Editing an antibody Fv against bacterial acylphosphatase

The target, a bacterial acylphosphatase: MKERWRFLIEGSVQGVGFRNSCRRRALDLGLCGWVRNLKDGVVEIQAEGDELALNELRLWCERGPSAATVKRVLLSKIPVTGNDWFDVRT

The starting Fv: VH: QVQLVQSGAEVKKPGSSVKVSCKASGDSFSKGIFSWVRQAPGQGLEWMGGIRLIINKANYAPKFQDTVTITADKSTNTVYMEMRSLRSEDTAVYYCASNALSESPTIFGDPWGQGTLVTVSS VL: QSALTQPASVSGSPGQSITISCTGTSSDVKNLRAVSWYQQHPGKAPKLMIFDISKRPSGVSNRFSGSKSGNTASLTISGLQVEDEADYYCSSYVNRKQSFVFGGGTKLTVL

The predicted pose of the binder on its target:
């Protein structure tokens, strides 16, 4: 059964390749959705797919790419929307 | 460098099962995507299913969902495909393939194994 | 019918350019995002020639190129050589299903 999770990533997480690394990781895991930068320095991810894959993405987000400093990951479950790919959004 | 070496040819009777192995050499097994593709004599390539090793999860084409099981053994760097309830139309060459050389999450076929002929006849 | 449609055969002479098409015809392939092309000589395993629409793996000649227009991906072989005679298959990744589909294959004859 597919689930959709919303991640809010706080820390020094913009301008460090987070979005591109997240896209690559999500595709490696077979997830659909997107990632974007928010104005307050937060990165927002919405990812949709198998719960095992979503949990692996959560674990990855606790570290991020090597240049990132992740202070907090806020996670919530939201309704499935049916994305067919995983993209970086503006 | 990654190579995929498959088990040898098999001759089977209708109604039986076959289990084909695909051993990966090299150092990226645990994170790869492996696929099984068959090719009946004179026919095209047909994707049967694959396994995403990072989460140990297999996915199948609908045609094969009830008769094929794909598994992996990380201790031996080996992926298996078992096909049950064999019919004569299952006579084909069975290939394994992985994405180990390409580093792309959206392909499966670089490199390929050498193929395993499975013949199903009474 | 295959979800990806290819011509059954194409032919060309040495030195010419040829193009093989691959068109998505089902909902799973109505928006081609990741198409690969495989070359297969008789009795051999397939070889990856193009991935992600237009990228070449290391060791593949720049005579092979890939492109997309609308819902049709294309493989172009320039400076055609006798050894290019083979079967060619397109494949698309279906991310929503974590699965792949193949086209029916195209036999390239070099005359």
């Amino acid at each position: 059964m597919k689930e959709r999770w919303r991640f809010l990533i706080e820390g020094s997480v913009q301008g460090v390749g987070f979005r591109n690394s997240c896209r690559r990781r999500a595709l490696d895991l077979g997830l659909c959705g997107w990632v974007r930068n928010l104005k307050d320095g937060v990165v927002e991810i919405q990812a949709e797919g198998d719960e095992l894959a979503l949990n692996e993405l959560r674990l990855w987000c606790e570290r991020g790419p090597s240049a990132a400093t992740v202070k907090r990951v806020l996670l919530s479950k939201i309704p499935v929307t049916g994305n067919d790919w995983f993209d970086v959004r503006t | 460098q990654v190579q995929l070496v498959q088990s040898g040819a098999e001759v089977k009777k209708p109604g039986s099962s076959v289990k084909v192995s695909c051993k990966a050499s090299g150092d990226s097994f645990s994170k790869g995507i492996f696929s099984w593709v068959r090719q009946a004599p004179g026919q095209g390539l047909e994707w049967m299913g694959g396994i995403r090793l990072i989460i140990n999860k297999a996915n199948y084409a609908p045609k094969f969902q009830d008769t094929v099981t794909i598994t992996a053994d990380k201790s031996t760097n080996t992926v298996y495909m078992e096909m049950r309830s064999l019919r004569s139309e299952d006579t084909a060459v069975y290939y394994c393939a992985s994405n180990a050389l390409s580093e792309s999450p959206t392909i499966f076929g670089d490199p390929w194994g050498q193929g395993t002929l499975v013949t199903v006849s009474s | 019918q295959s979800a990806l449609t290819q011509p059954a055969s194409v032919s060309g002479s040495p030195g010419q350019s040829i193009t093989i098409s691959c068109t998505g015809t089902s909902s799973d392939v109505k928006n081609l995002r990741a198409v690969s092309w495989y070359q297969q000589h008789p009795g051999k395993a397939p070889k990856l020639m193009i991935f992600d629409i237009s990228k070449r793996p290391s060791g593949v000649s720049n005579r092979f190129s890939g492109s997309k227009s609308g819902n049709t991906a294309s493989l172009t072989i320039s400076g055609l050589q006798v050894e290019d005679e083979a079967d060619y298959y397109c494949s698309s990744y279906v991310n929503r299903k974590q699965s792949f589909v193949f086209g029916g294959g195209t036999k390239l004859t070099v005359l």

Numbering is sequential along each chain. HC and LC mark the binder's heavy and light chains, and unprefixed residues are the target's. The site spans helical stretches at Arg23 to Leu29 and Leu52 to Glu56, plus loops carrying Gly30, Asp50, Asp84, Trp85 and Asp87. At the start, HC mostly covers the helices while LC gathers around Trp85.

All structures and binding changes here are computational predictions, not measurements. Each round edits the parent, the best design so far.

Problem 1. What follows from HC arginine 52 to asparagine and HC glutamate 103 to glutamine?

Solution. Predicted affinity falls. Both positions keep their hydrogen bonds, but the shorter HC Asn52 no longer lies against Leu29, and LC Gln98 loses its bond to Gly30. Reduced reach may be part of the cost.

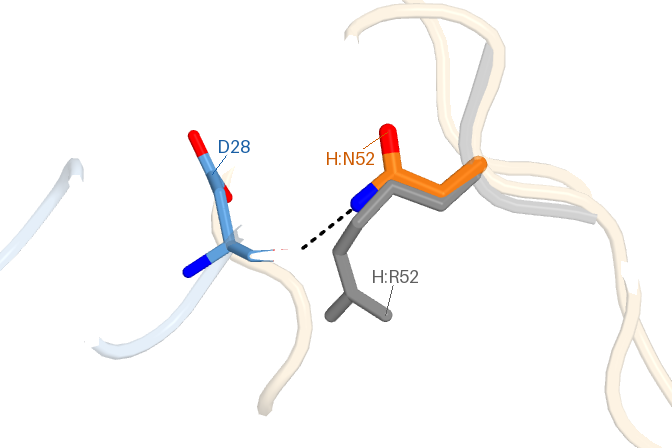
HC arginine 52 to asparagine near Asp28, old binder overlaid on the new pose, with the old side chain gray, the new orange and the target blue. Here and below, any dashes link polar atoms that lie close in one sampled model; the text counts only contacts that most of the models share.

Problem 2. How do HC isoleucine 54 to threonine and LC asparagine 95 to serine fare?

Solution. They are expected to hurt. HC Thr54 trades nonpolar contact with Leu29 for a hydrogen bond to Asp28, while LC Ser95 keeps Trp85 but loses the bond to Leu31's backbone. The new polar contacts apparently do not compensate.

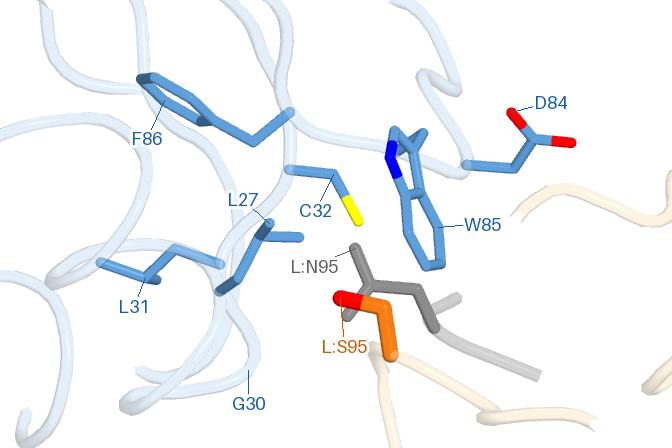
LC asparagine 95 to serine, with Leu31 and Trp85.

Problem 3. What about LC arginine 96 and LC glutamine 98, both to aspartate?

Solution. A far weaker binder is expected, and no reliable pose emerges. The original residues hydrogen-bond to Lys2, Gly82 and Gly30. Since LC Arg96 also rests on Asp84, added negative charge plausibly brings repulsion.

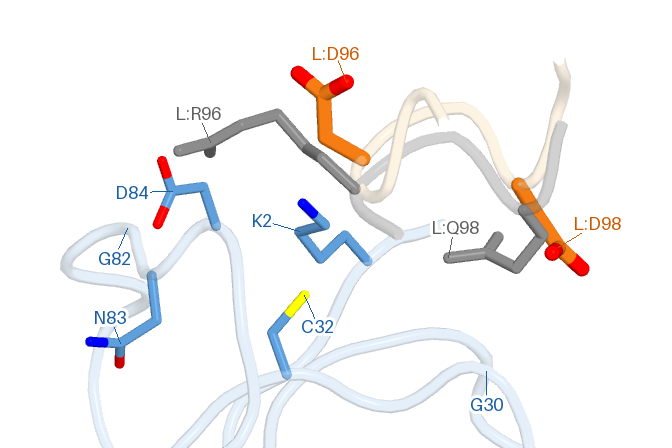
LC arginine 96 and glutamine 98 to aspartate, with Lys2, Gly30 and Asp84.

Problem 4. What comes of HC serine 104 to aspartate and LC asparagine 95 to leucine?

Solution. Predicted affinity rises, and this becomes the parent. In a shifted pose, the previously idle HC position 104 forms a salt bridge with Arg23. LC Leu95 gives up the Leu31 hydrogen bond and settles against Leu27, Gly30 and Trp85, a largely nonpolar patch suited to leucine. Either edit could supply the gain.

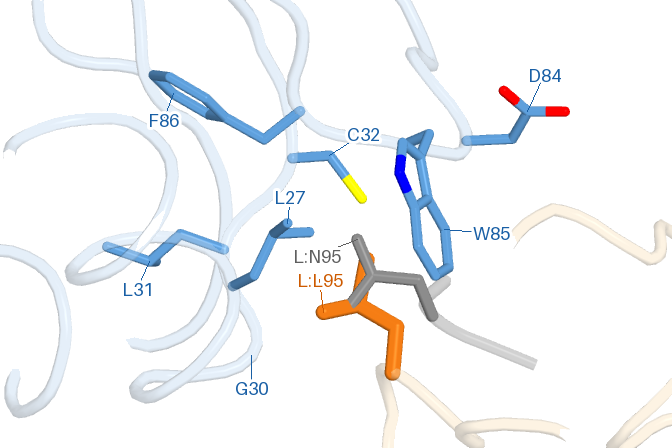
LC asparagine 95 to leucine, with Leu27, Gly30 and Trp85.

Problem 5. What do HC leucine 101 to glutamine and HC serine 102 to aspartate do?

Solution. The pair is computed to be unfavorable. Neither position engages the target appreciably before or after, so the cause may be indirect: HC Pro105 leaves Arg24, and LC Tyr93 loses its hydrogen bond to Leu27.

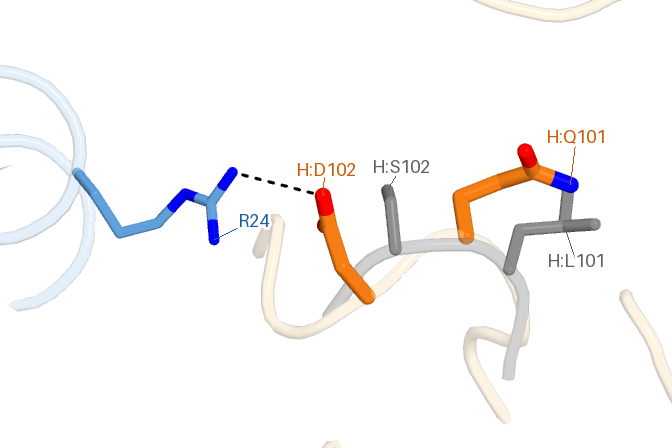
HC leucine 101 to glutamine and serine 102 to aspartate near Arg24, old binder overlaid on the new pose.

Problem 6. What follows from LC tyrosine 93 to proline and LC leucine 95 to histidine?

Solution. Predicted affinity falls steeply. LC His95 retains its neighbors and adds a bond to Leu31, but LC Pro93, lacking a hydroxyl, exchanges the hold on Leu27 for contact with Trp85. The pose shifts, and HC Arg52 loses its salt bridge to Asp28. Proline may distort the loop.

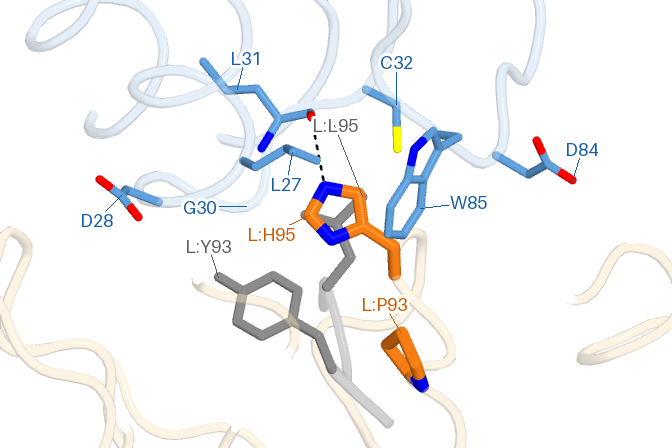
LC tyrosine 93 to proline and leucine 95 to histidine, with Leu27, Leu31 and Trp85.

Problem 7. How do HC proline 105 to leucine and LC tyrosine 93 to tryptophan fare?

Solution. The variant is predicted to bind worse. Where HC Pro105 fits against Arg24, Leu27 and Asp28, leucine only grazes the helix. LC Trp93 reaches Trp85 but drops the Leu27 hydrogen bond, and the shifted pose lacks the Arg23 salt bridge.

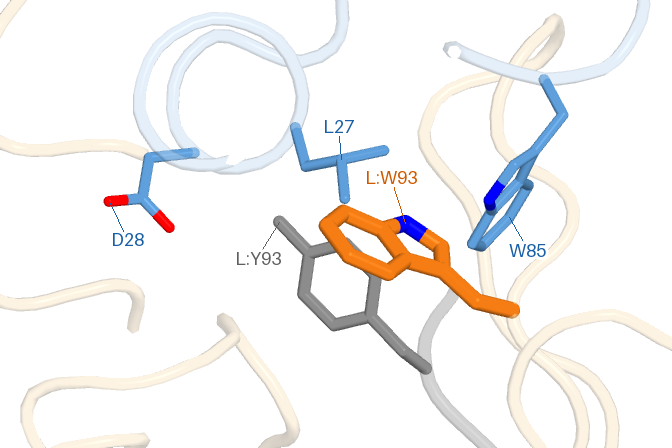
LC tyrosine 93 to tryptophan, with Leu27, Asp28 and Trp85.

Problem 8. What about HC serine 102 to methionine and LC leucine 95 to tyrosine?

Solution. These are expected to hurt badly, and the binder cannot be placed with confidence. HC Ser102 only brushes Arg24, whereas LC Leu95 sits between Leu27 and Trp85. Tyrosine might be too bulky there.

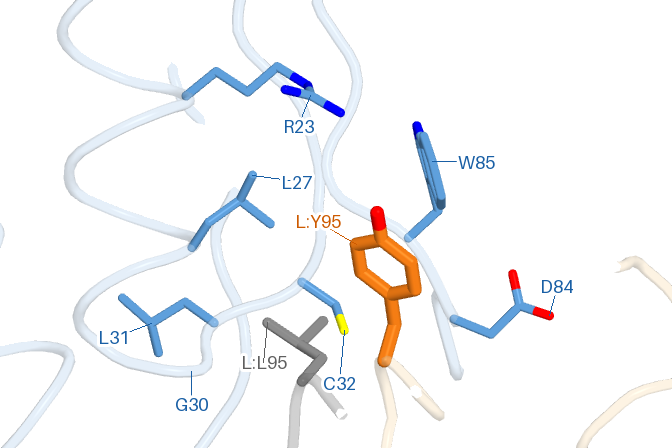
LC leucine 95 to tyrosine, with Leu27, Gly30 and Trp85.

Problem 9. What comes of HC isoleucine 33 to proline and HC proline 105 to glycine?

Solution. A stronger binder is expected, and both edits pass into the parent. HC Pro33 meets Asp28, where isoleucine had no steady contact. HC position 105 leaves the helix and hydrogen-bonds through its backbone to Trp85, perhaps helped by glycine's flexibility. As the pose shifts, HC Arg52 moves its salt bridge from Asp28 to Asp50, and the Arg23 bridge disappears.

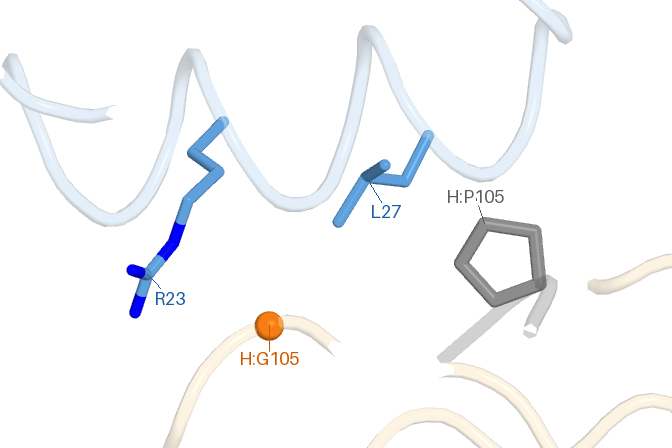
HC proline 105 to glycine near Arg23 and Leu27, old binder overlaid on the new pose.

Problem 10. What do HC isoleucine 107 to leucine and LC asparagine 31 to leucine do?

Solution. Predicted affinity falls sharply. HC Ile107 touches both Leu27 and Trp85, but its isomer holds neither, suggesting that branching matters. LC position 31 also loses its faint contact with Asp84.

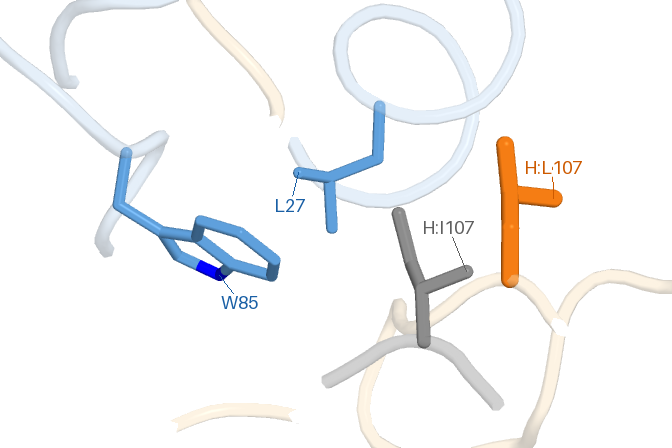
HC isoleucine 107 to leucine, with Leu27 and Trp85.

Problem 11. What follows from HC leucine 101 to glutamate and HC glycine 105 to tryptophan?

Solution. This round is computed to be highly unfavorable. In the current parent, HC Leu101 lies on Arg24 and Leu27, and HC Gly105 bonds to Trp85. Neither replacement makes steady contact, plausibly because charge suits the first spot poorly and bulk the second.

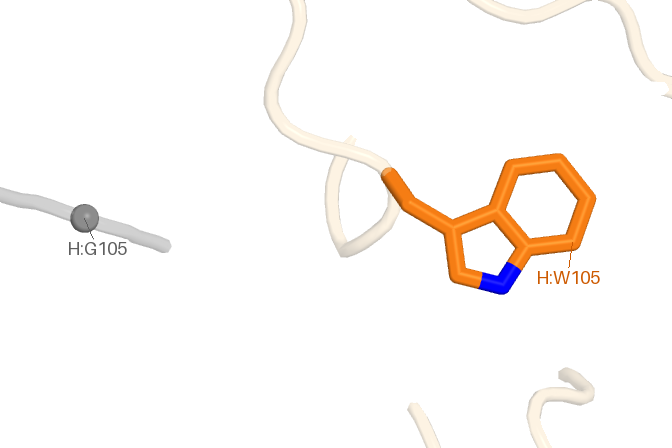
HC glycine 105 to tryptophan, old binder overlaid on the new pose, with no target residue near enough to draw.

Problem 12. How do HC aspartate 104 to glutamine and LC tyrosine 93 to asparagine fare?

Solution. Much worse binding is predicted. HC Gln104 gains a backbone hydrogen bond to Arg23, but LC Asn93 hardly reaches Trp85. Losing the aromatic ring beside that tryptophan may outweigh the new bond.

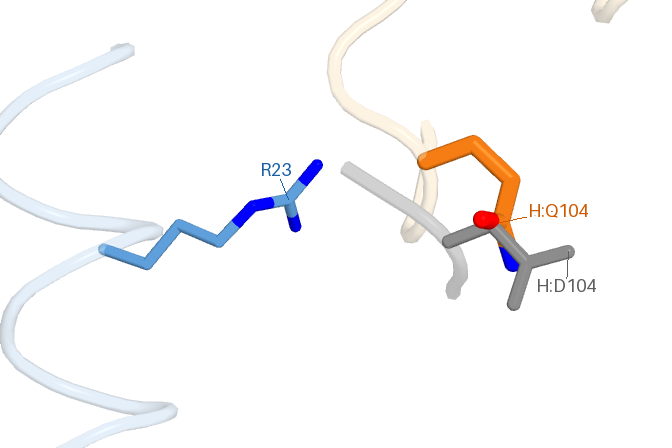
HC aspartate 104 to glutamine, with Arg23.

Problem 13. What about HC leucine 101 to phenylalanine and HC glutamate 103 to glycine?

Solution. The result is expected to be a weaker binder. HC Phe101 keeps Leu27 but swaps Arg24 for Asp28, while HC Gly103 loses the backbone bond to Arg23. HC Pro33 comes off Asp28, possibly displaced by the ring.

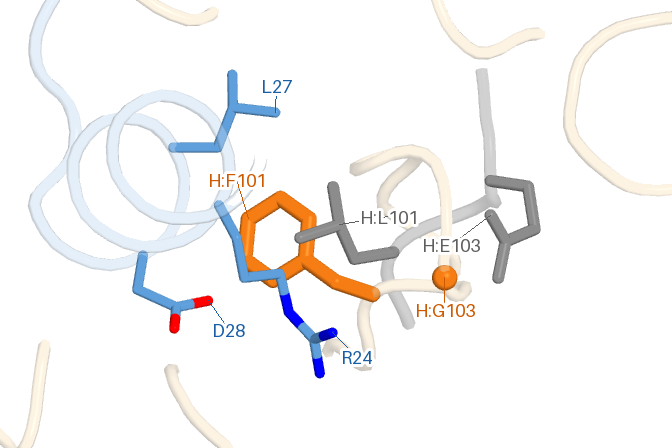
HC leucine 101 to phenylalanine and glutamate 103 to glycine, with Arg24, Leu27 and Asp28.

Problem 14. What comes of HC isoleucine 54 and HC glycine 105, both to leucine?

Solution. Predicted affinity falls a long way. In a shifted pose, HC position 54 releases Arg25, Leu29 and Glu56, and HC Leu105 touches Asp28 instead of bonding to Trp85. Nonpolar character alone seems insufficient without the matching shape.

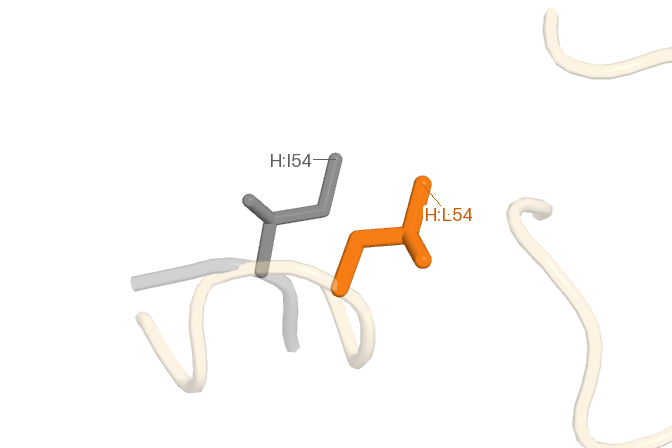
HC isoleucine 54 to leucine, old binder overlaid on the new pose, with no target residue near enough to draw.

Problem 15. What follows from HC glycine 32 and HC isoleucine 55, both to arginine?

Solution. The variant is predicted to bind far worse, with no dependable pose. HC Gly32 has no steady contact to lose, but HC Ile55 nestles against Leu52, Ala53 and Glu56, where a long charged side chain may fit poorly.

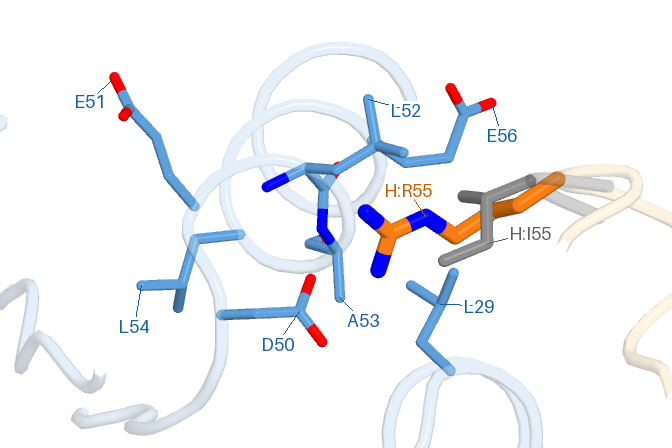
HC isoleucine 55 to arginine near Leu52, Ala53 and Glu56, variant overlaid on the parent's pose.

Problem 16. What do HC isoleucine 55 to lysine and HC leucine 101 to tryptophan do?

Solution. They are expected to hurt greatly. HC Lys55 forms a salt bridge with Glu56, but gives up isoleucine's packing and approaches the positive Arg25. HC Trp101, like phenylalanine earlier, moves from Arg24 to Asp28 as HC Pro33 loses that contact.

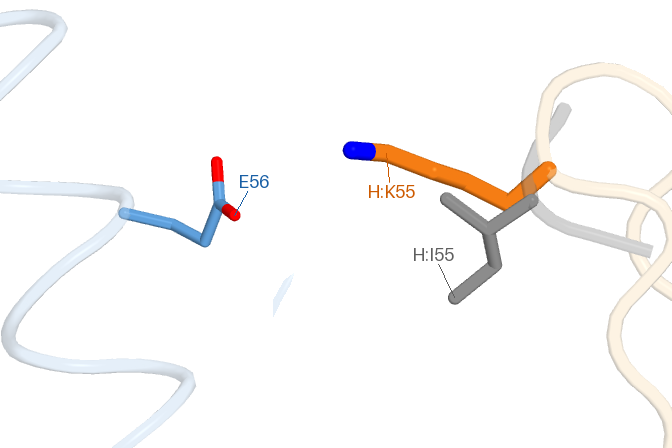
HC isoleucine 55 to lysine near Glu56, old binder overlaid on the new pose.

Problem 17. How do HC leucine 101 to asparagine and LC asparagine 31 to phenylalanine fare?

Solution. Predicted affinity falls. Polar HC Asn101 lets go of Arg24 and Leu27, and the bond from HC Gly105 to Trp85 disappears. LC Phe31 merely skims Asp84, as asparagine does, offering no evident compensation.

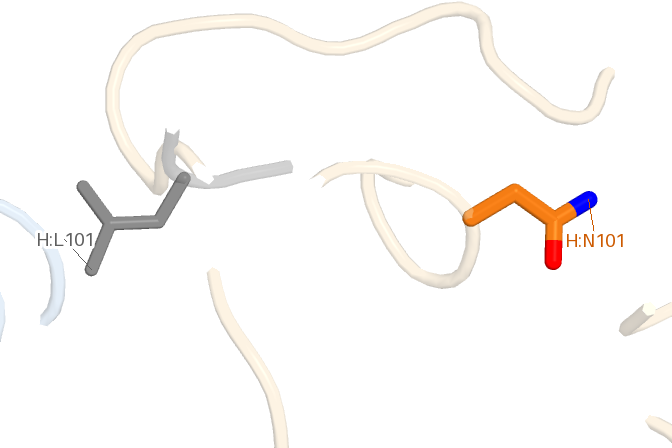
HC leucine 101 to asparagine, old binder overlaid on the new pose, with no target residue near enough to draw.

Problem 18. What about HC isoleucine 54 to alanine and LC asparagine 31 to phenylalanine?

Solution. This pair is computed to be strongly unfavorable, and its pose is uncertain. Alanine is probably too small to span Arg25, Leu29 and Glu56. The previous round shares the LC edit and suffers less, which points toward HC Ala54 without isolating it.

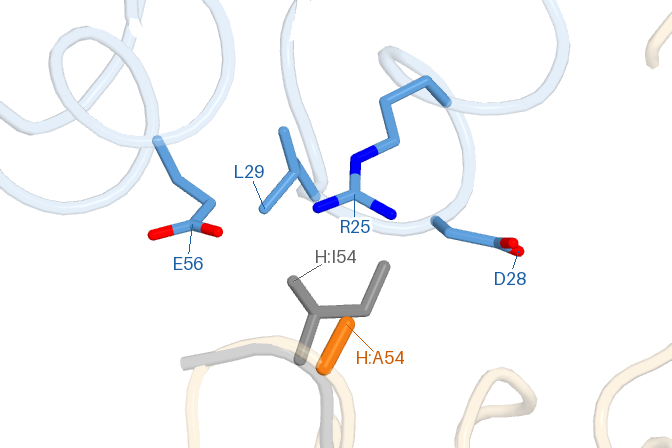
HC isoleucine 54 to alanine near Arg25, Leu29 and Glu56, variant overlaid on the parent's pose.

The best design comes from round 9 and carries HC Pro33, HC Asp104, HC Gly105 and LC Leu95. It is predicted to bind far better than the start, with a confidently modelled interface.

Its sequence: VH: QVQLVQSGAEVKKPGSSVKVSCKASGDSFSKGPFSWVRQAPGQGLEWMGGIRLIINKANYAPKFQDTVTITADKSTNTVYMEMRSLRSEDTAVYYCASNALSEDGTIFGDPWGQGTLVTVSS VL: QSALTQPASVSGSPGQSITISCTGTSSDVKNLRAVSWYQQHPGKAPKLMIFDISKRPSGVSNRFSGSKSGNTASLTISGLQVEDEADYYCSSYVLRKQSFVFGGGTKLTVL

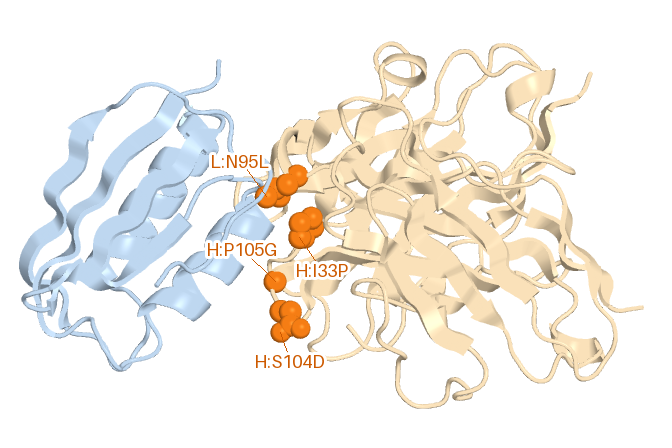
The final complex, target pale blue and binder pale orange, with side chains that differ from the start as orange spheres.

The predictions favor close-fitting nonpolar cover over Leu27 and Trp85. LC Leu95 and HC Ile107 touch both, flanked by HC Leu101 and aromatic LC Tyr93. They also favor isoleucines at HC 54 and 55 against the helices, HC Pro33 on Asp28, and glycine at HC 105, whose backbone bonds to Trp85. Positive side chains meet the acidic rim: HC Arg52 at Asp50, LC Arg33 at Asp84 and Asp87, and LC Arg96 at Asp84.

Because edits come in pairs, individual preferences remain inferences. Within that limit, the predictions argue against acids at LC 96 and 98, positive charge at HC 55, bulk at HC 105, polar or aromatic replacements for HC Leu101, and trading fitted packing for an extra polar bond.